Substitutions in an antibody Fv designed against UPF0102 protein ENT14_01950

The target was UPF0102 protein ENT14_01950 from unclassified Spirochaetota.

Target sequence: MNNHQYGNQGEALAKDFIEKQGFTVIEQNFRYGRYGEIDIIGIKDSLLVFFEVKTRHTSSYGNPSYAITYKKKNALRAVATYFLLQNPQYNSKNYTLRFDCITILGQTIEWIQDIVR

Starting Fv, numbered sequentially along each chain: VH: EVQLQESGPSLVKPSQTLSLTCSVTGDSVSNHRYSWIRKFPGNKLEYMGYITPDDSTYYHPSLKSRISITRDTSKNQYYLQLNSVTTEDTATYYCARFPQEYWGQGTSVTVSS VL: DIVLTQSPATLSVTPGDSVSLSCRASQSVLDVLHWYQQKSHESPRLLIKYADELVSGIPSRFSGSGSGTDFTLSINSVETEDFGMYFCQQNLSAHETFGGGTKLEIK

Folding the sequences together gives this model.
């Protein structure tokens, strides 16, 4: 199984997990030009969450696998801004916006909330 | 694979409501944003609006008072309603999945008295 | 509205010629500009996304360039199957717009 297939398999597992938490997934692999993409976007009540999915091959003691670089954080903010431009129905004070990370190591799923402040 | 098929009347009288159906196979209408786009005589394309998996909609501002996009997930279909049509609504209507990589074959609608 | 102006309206060429089609936006659309081909009696076909990214399965004779307000679709050595209409589209925001099209026809 190549890296592309691992990524697709991981995103499918993350989508299933997210839906089981009560989210409606409204977008997958949403892109904004060269800024990158957001892997999954979900909504639950008035909460709009932009999920980054990371598939790990190994676990490193003391190194958080969910650490997001400064450059990646900026890319996530830019893509989320574009999403709201394309989807103005969510650009209202009725929604709380959040960035989360889903990490997958084998069958183990970690959900890290509010990774971009 | 993902296939979209428009259906509905080919002729509608002015002031009536145009109602079109898009039937989707190979994907669920609950999984993606789905759109309506029309092509006027003279090859002008107009994006009409979309519906998202949470039933949120966006409509082109010039159509907002007349347009409705809805879906029925049990039938795997989504719909266009365009009220109070005029001859200027004569076009080929397409359903499409976002991003517009998947299109229906189009259905030609003439608005004529 | 973001107006996309395509030029020329019609381009008459012989197979084997190389051509460039222009799309100009009334305001910056960054690189969020896509190119479609539409042949007679067919639905639009996505060729280029995000100004310069060739869609999988599209022949490499097609390429795109530009950013901001000025964009170009290039066809190196036009084939007989390339004749038809070409449209640019921006979806920087929900209010998506298309250009008026360029007709590529045999000379």
């Amino acid at each position: 199984m190549n890296n592309h297939q691992y990524g697709n398999q991981g995103e499918a597992l993350a989508k299933d997990f997210i839906e089981k938490q009560g989210f409606t997934v409204i977008e997958q692999n949403f892109r904004y030009g060269r800024y990158g993409e957001i892997d999954i976007i979900g909504i639950k009540d008035s909460l709009l969450v932009f999920f980054e999915v990371k598939t790990r091959h190994t676990s490193s003691y003391g190194n958080p696998s969910y650490a997001i670089t400064y450059k990646k954080k900026n890319a996530l903010r830019a893509v989320a801004t574009y999403f709201l431009l394309q989807n103005p129905q969510y650009n209202s004070k009725n929604y709380t916006l959040r960035f989360d990370c889903i990490t997958i190591l084998g069958q183990t799923i970690e959900w890290i909330q509010d990774i971009v402040r | 694979e993902v296939q979209l098929q428009e259906s509905g009347p080919s002729l509608v009288k002015p002031s009536q409501t145009l109602s079109l159906t898009c039937s989707v196979t190979g994907d669920s209408v609950s999984n993606h944003r789905y759109s309506w786009i029309r092509k006027f005589p003279g090859n002008k394309l107009e994006y009409m609006g979309y519906i998202t998996p949470d039933d949120s909609t966006y409509y082109h501002p010039s159509l907002k008072s007349r347009i409705s996009i809805t879906r029925d997930t049990s039938k795997n279909q989504y719909y266009l309603q365009l009220n109070s049509v005029t001859t200027e609504d004569t076009a080929t209507y397409y359903c499409a999945r976002f991003p517009q990589e998947y299109w229906g074959q189009g259905t030609s609608v003439t608005v004529s008295s | 509205d973001i107006v996309l102006t395509q030029s020329p309206a019609t381009l008459s060429v012989t197979p084997g010629d190389s051509v460039s089609l222009s799309c100009r936006a009334s305001q910056s659309v960054l690189d969020v500009l896509h190119w479609y081909q539409q042949k007679s009696h067919e639905s639009p076909r996505l060729l280029i996304k995000y100004a310069d990214e060739l869609v999988s399965g599209i022949p490499s004779r097609f390429s795109g360039s530009g950013s901001g307000t000025d964009f170009t679709l290039s066809i190196n050595s036009v084939e007989t199957e390339d004749f038809g209409m070409y449209f640019c589209q921006q979806n920087l925001s929900a209010h998506e717009t298309f250009g008026g099209g360029t007709k590529l026809e045999i000379k």

All structures and binding changes were predicted by computation rather than measured.

The first mutant carried heavy-chain F98Y in CDR-H3, where the phenylalanine lay against target E27. Predicted affinity was essentially unchanged, and the starting Fv remained the working design. The tyrosine formed a hydrogen bond to target Q86, which may only have repaid the cost of removing water from its hydroxyl.

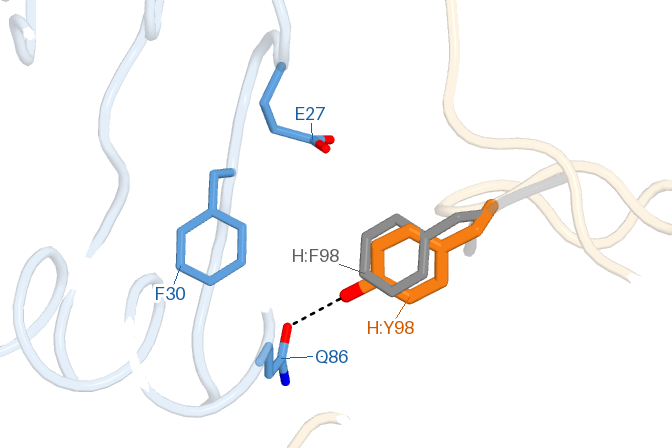
Heavy-chain F98Y with target E27, F30 and Q86, showing the old side chain in gray, the new one in orange and target residues in blue. Only one of the repeated predictions is pictured each time, with dashes for its possible hydrogen bonds; the text follows the consensus of the predictions, so the two can differ.

Heavy-chain Y50F in CDR-H2 was next combined with light-chain N91F/A94N in CDR-L3. The tyrosine had hydrogen-bonded to target N87, Q89 and the Q86 backbone, and the asparagine backbone to target Y82 and Q86. The alanine had shared a backbone hydrogen bond with target L85 and rested against Q86 and P88. This mutant was a far poorer predicted binder and was discarded. It could not be placed reliably on the target, so its contacts were unknown. Loss of the hydroxyl or crowding by the larger side chains could have been responsible.

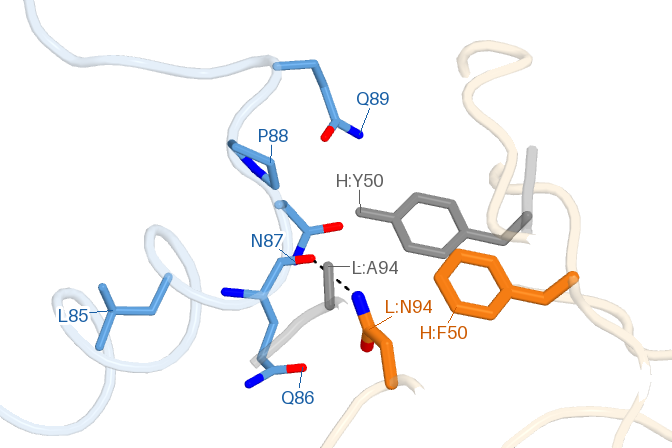
Light-chain A94N and heavy-chain Y50F with target L85 through Q89.

Light-chain N91S shortened the CDR-L3 residue whose backbone bonded to target Y82 and Q86. It was predicted to be harmless but was not adopted. Serine kept only the bond to target Q86, and light-chain K49 no longer lay near the like-charged target R31. Because this position bonded through its backbone, a smaller side chain probably sufficed.

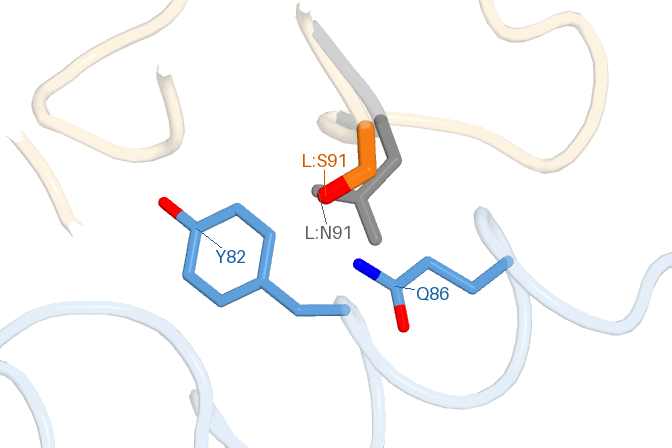
Light-chain N91S with target Y82 and Q86.

Heavy-chain D54F replaced a CDR-H2 aspartate that sat against target I26, I43 and Y90 and hydrogen-bonded to Y90. Predicted affinity was lower, and the aspartate was retained. The phenylalanine lay along target V25 through Q28 instead. Heavy-chain Y50 and T52 lost their bonds to target Q89 and Y90, respectively, although heavy-chain R33 gained one to target Q86 and light-chain D31 one to target Y32. The ring apparently did not fit the original site and shifted the pose.

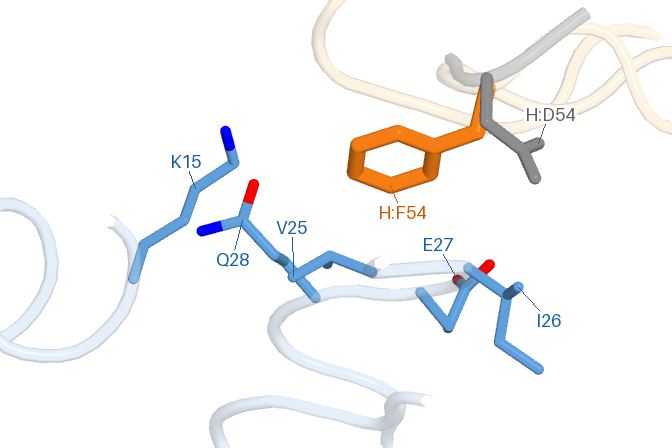
Heavy-chain D54F with target K15 and V25 through Q28, with the old binder superimposed on the new pose.

Light-chain E53D shortened a CDR-L2 glutamate that formed a salt bridge with target R31. The mutant scored about level with the working design and was not kept. Aspartate preserved the salt bridge, suggesting that charge mattered more than reach.

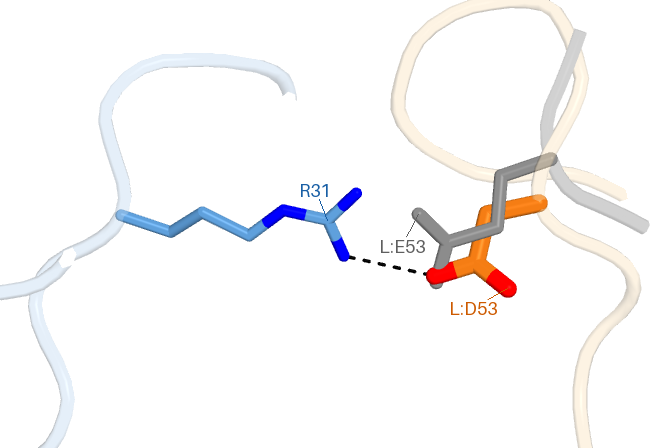
Light-chain E53D with target R31.

Light-chain Y50F removed the hydroxyl from a CDR-L2 tyrosine that contacted target R31 and G33 and hydrogen-bonded to the R31 backbone. The substitution was predicted to boost binding and entered the working design. Phenylalanine lay across target R31, Y32 and G33, while heavy-chain R33 gained a salt bridge to target E27 and a hydrogen bond to Q86. Heavy-chain T52 lost its bond to target Y90, and light-chain S93 eased away from target L85. Without the hydroxyl, the ring may have settled more favorably and let the Fv adjust.

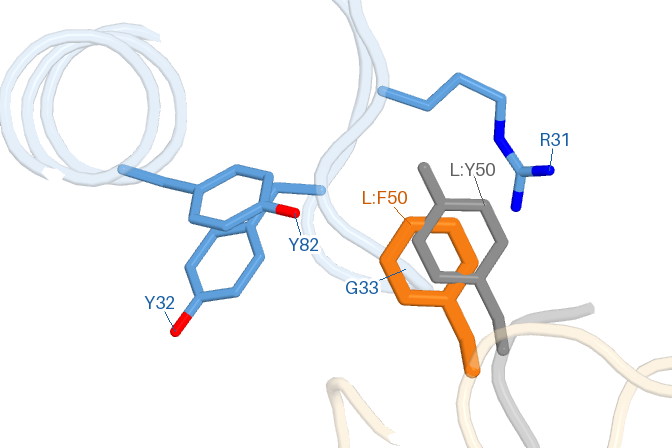
Light-chain Y50F with target R31, Y32, G33 and Y82.

Light-chain F50I then exchanged that ring, which spanned target R31 through G33, for a branched aliphatic side chain. The mutant scored below the working design and was dropped. Isoleucine reached only target G33, and heavy-chain R33 lost its salt bridge, although heavy-chain T52 regained its bond to target Y90. A flat ring seemed better suited to covering this stretch.

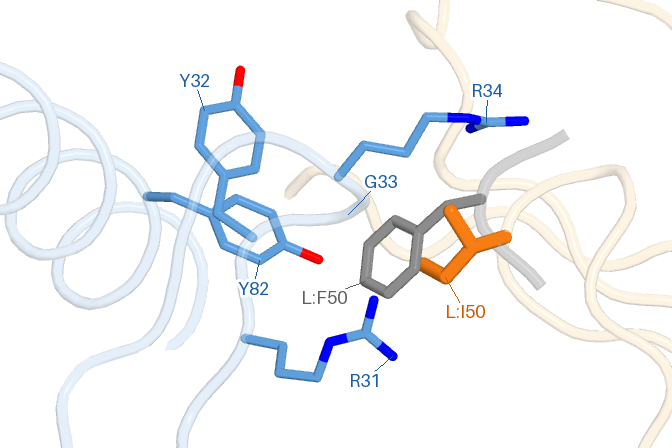
Light-chain F50I with target R31 through R34 and Y82.

Heavy-chain R33K/P53I, in CDR-H1 and CDR-H2, was combined with light-chain V32A in CDR-L1. The arginine had bonded to target E27 and Q86, the proline had contacted target I26, and the valine had rested on target Y32 and Y82. The combination was predicted to diminish binding and was rejected. Isoleucine still met target I26, but lysine only grazed target Q86 and N87, and alanine scarcely reached target Y82. Heavy-chain Y50 and S56 also lost bonds to target N87 and Q89, respectively. The shorter lysine and alanine were plausible causes, though neither was tested alone.

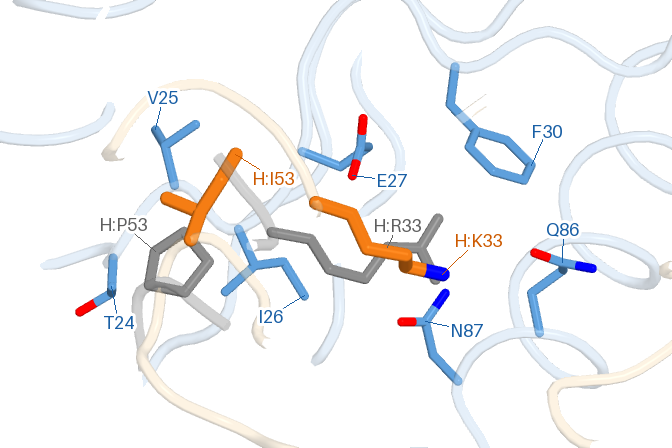
Heavy-chain R33K/P53I with target residues including I26, E27, Q86 and N87.

Light-chain S93W enlarged a CDR-L3 serine that lightly brushed target L85 and Q86. Predicted affinity was much lower, so the serine stayed. Tryptophan leaned on target L85 and heavy-chain T52 bonded to target Y90, but the hydrogen bonds from heavy-chain R33 to target Q86 and from the light-chain N91 backbone to target Y82 disappeared. The bulky indole may have disturbed the fit along this target helix.

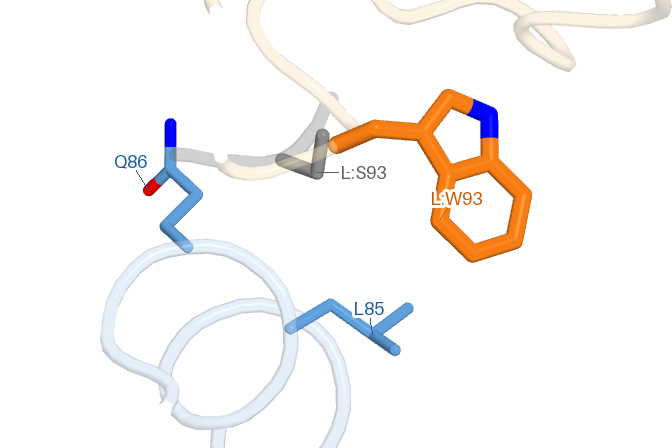
Light-chain S93W with target L85 and Q86.

Heavy-chain T52Q lengthened a CDR-H2 residue that made only glancing contact with target N87, Q89 and Y90. This mutant was a better predicted binder and became the working design. Glutamine hydrogen-bonded to both target E27 and N87, probably because its longer side chain reached polar partners that threonine could not engage.

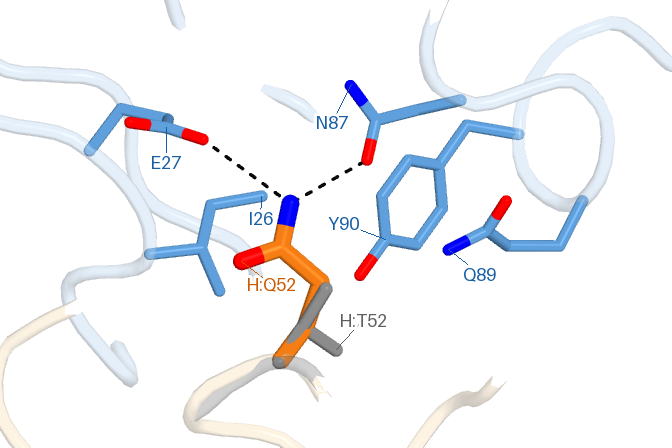
Heavy-chain T52Q with target I26, E27, N87, Q89 and Y90.

Heavy-chain D55E altered a CDR-H2 residue with no persistent target contact. It was predicted to be neutral and was not carried forward. Glutamate likewise found no partner, and with the charge conserved, the target presumably experienced little difference.

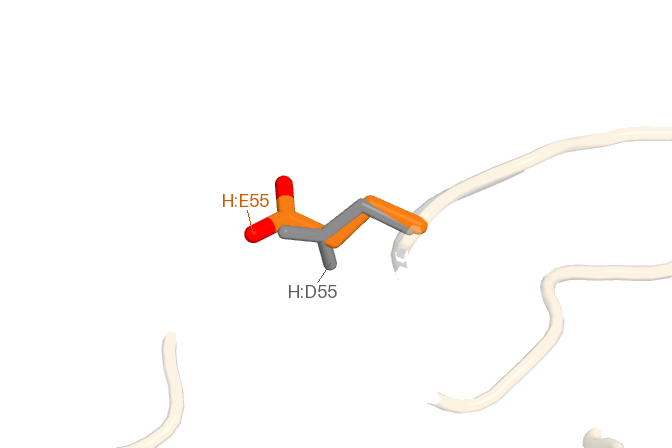
Heavy-chain D55E, with no target residue close enough to be drawn.

Heavy-chain S30D placed a negative charge at a CDR-H1 position that skimmed target V25. Predicted affinity stayed about the same, and the serine was retained. Aspartate made equally marginal contact, consistent with a peripheral position that offered the charge no partner.

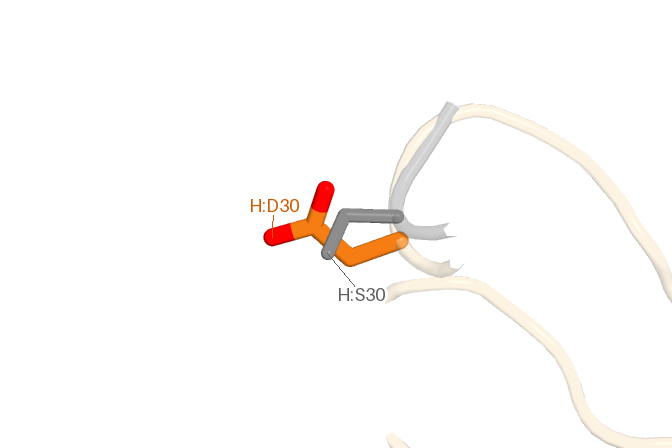
Heavy-chain S30D, with no target residue within drawing distance.

Heavy-chain F98Y was tried again in the updated working design, where the phenylalanine rested on target F30. Predicted binding did not change appreciably, and the substitution was left out. Tyrosine kept the same contact, suggesting that the shared aromatic ring did the work.

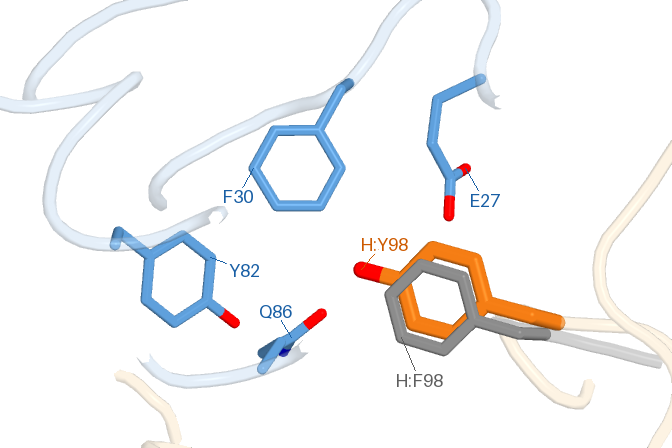
Heavy-chain F98Y with target E27, F30, Y82 and Q86.

Light-chain L30I changed the branching of a CDR-L1 leucine that lay against target Y32. The mutant scored on a par with the working design and was set aside. Isoleucine only brushed target Y32 and Y35, implying that close hydrophobic contact here contributed little.

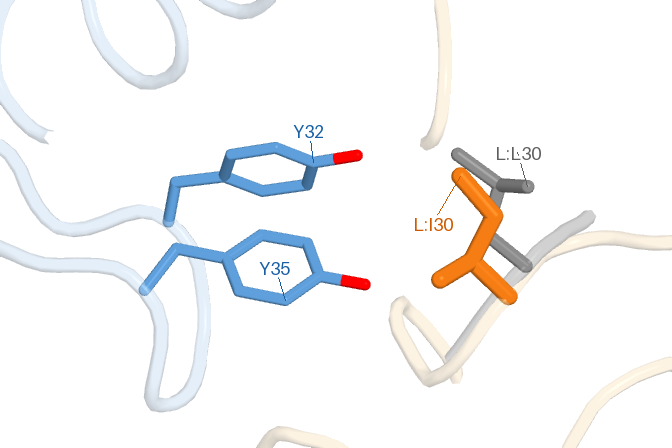
Light-chain L30I with target Y32 and Y35.

Light-chain L30N/K49S/H95Q replaced the same leucine on target Y32, a framework lysine near target R31, and a CDR-L3 histidine without lasting target contact. The set was predicted to be helpful, and all three substitutions entered the working design. Asparagine hydrogen-bonded to target Y32, serine made slight contact with target R31, and glutamine had no stable partner. The new bond and relief of charge repulsion were both plausible contributors, but their effects were not separated, and the lysine had moved away from target R31 in the light-chain N91S mutant without net benefit.

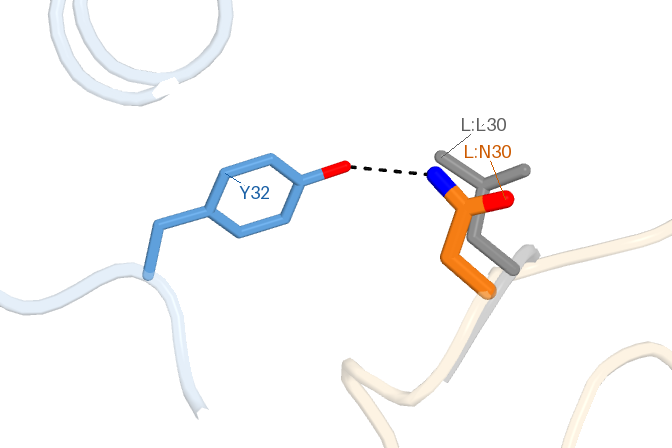
Light-chain L30N with target Y32.

Light-chain V32I/F50I/S93A involved all three light-chain loops. The valine had contacted target Y32 and Y82, the phenylalanine target R31 through G33, and the serine, by then, target L85. The combination was predicted to be harmful and was not adopted. Light-chain I32 kept the valine's partners, but I50 met only target G33, and A93 merely grazed target L85 and Q86. Loss of the ring was the likeliest cause, since light-chain F50I alone had lowered predicted affinity earlier, although the other substitutions may have contributed.

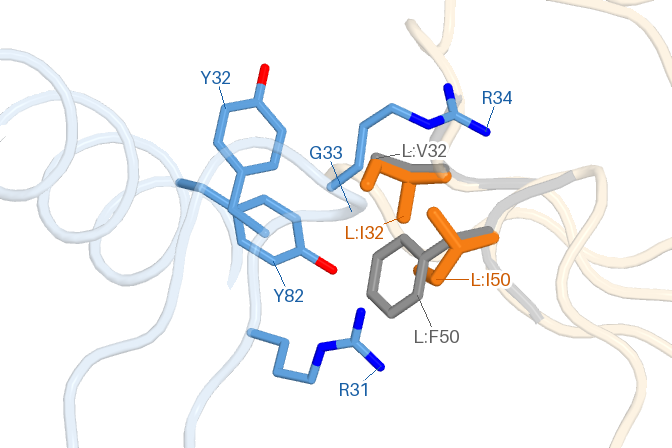
Light-chain V32I/F50I with target R31 through R34 and Y82.

Light-chain D31T removed the charge from a CDR-L1 aspartate lying against target R34. The substitution was predicted to be harmless but was not kept. Threonine made no sustained target contact. The aspartate's salt bridge to target R34 in the starting Fv was already absent from the working design, which may explain why it was dispensable.

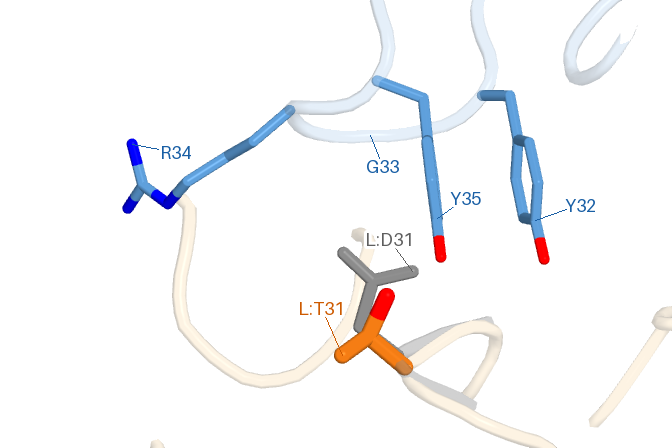
Light-chain D31T with target Y32 through Y35.

The best design carried heavy-chain T52Q and light-chain L30N/K49S/Y50F/H95Q. It was a far better predicted binder than the starting Fv, and its interface was modelled with confidence.

Final Fv: VH: EVQLQESGPSLVKPSQTLSLTCSVTGDSVSNHRYSWIRKFPGNKLEYMGYIQPDDSTYYHPSLKSRISITRDTSKNQYYLQLNSVTTEDTATYYCARFPQEYWGQGTSVTVSS VL: DIVLTQSPATLSVTPGDSVSLSCRASQSVNDVLHWYQQKSHESPRLLISFADELVSGIPSRFSGSGSGTDFTLSINSVETEDFGMYFCQQNLSAQETFGGGTKLEIK

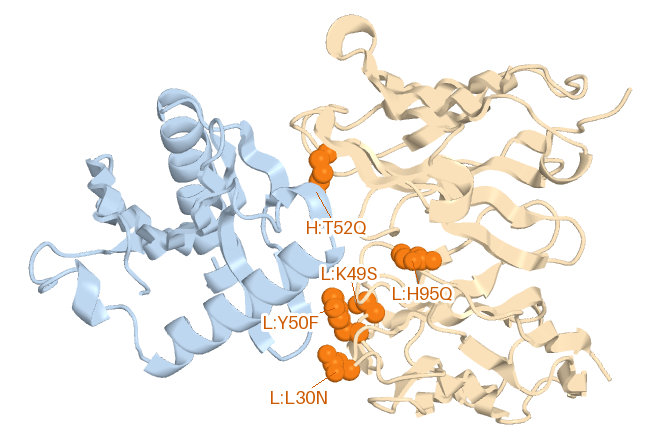
The final complex, with the target in pale blue, the binder in pale orange and side chains that differ from the start as orange spheres.

Overall, the predictions favored polar heavy-chain side chains long enough to reach target E27, Q86, N87 and Q89, supplied by R33, Y50 and Q52. Of these, only the glutamine was tested alone. Beside target I26, I43 and Y90, heavy-chain position 54 favored a small hydrogen-bonding aspartate over phenylalanine, whereas heavy-chain position 98 accepted phenylalanine or tyrosine against target F30.

Across target R31 through G33, the predictions preferred phenylalanine to tyrosine or isoleucine at light-chain position 50. Either acidic residue at light-chain position 53 paired with target R31. An uncharged light-chain residue 49 and a hydrogen-bonding light-chain N30 were favored as part of a set. Light-chain V32 covered target Y32 and Y82, while CDR-L3 met target L85 and Q86 through backbone hydrogen bonds, with small side chains at light-chain positions 93 and 94. The predictions argued against adding bulk to this loop, especially at light-chain position 93, and against trading hydrogen bonds around target Y82 through Y90 for larger hydrophobic groups.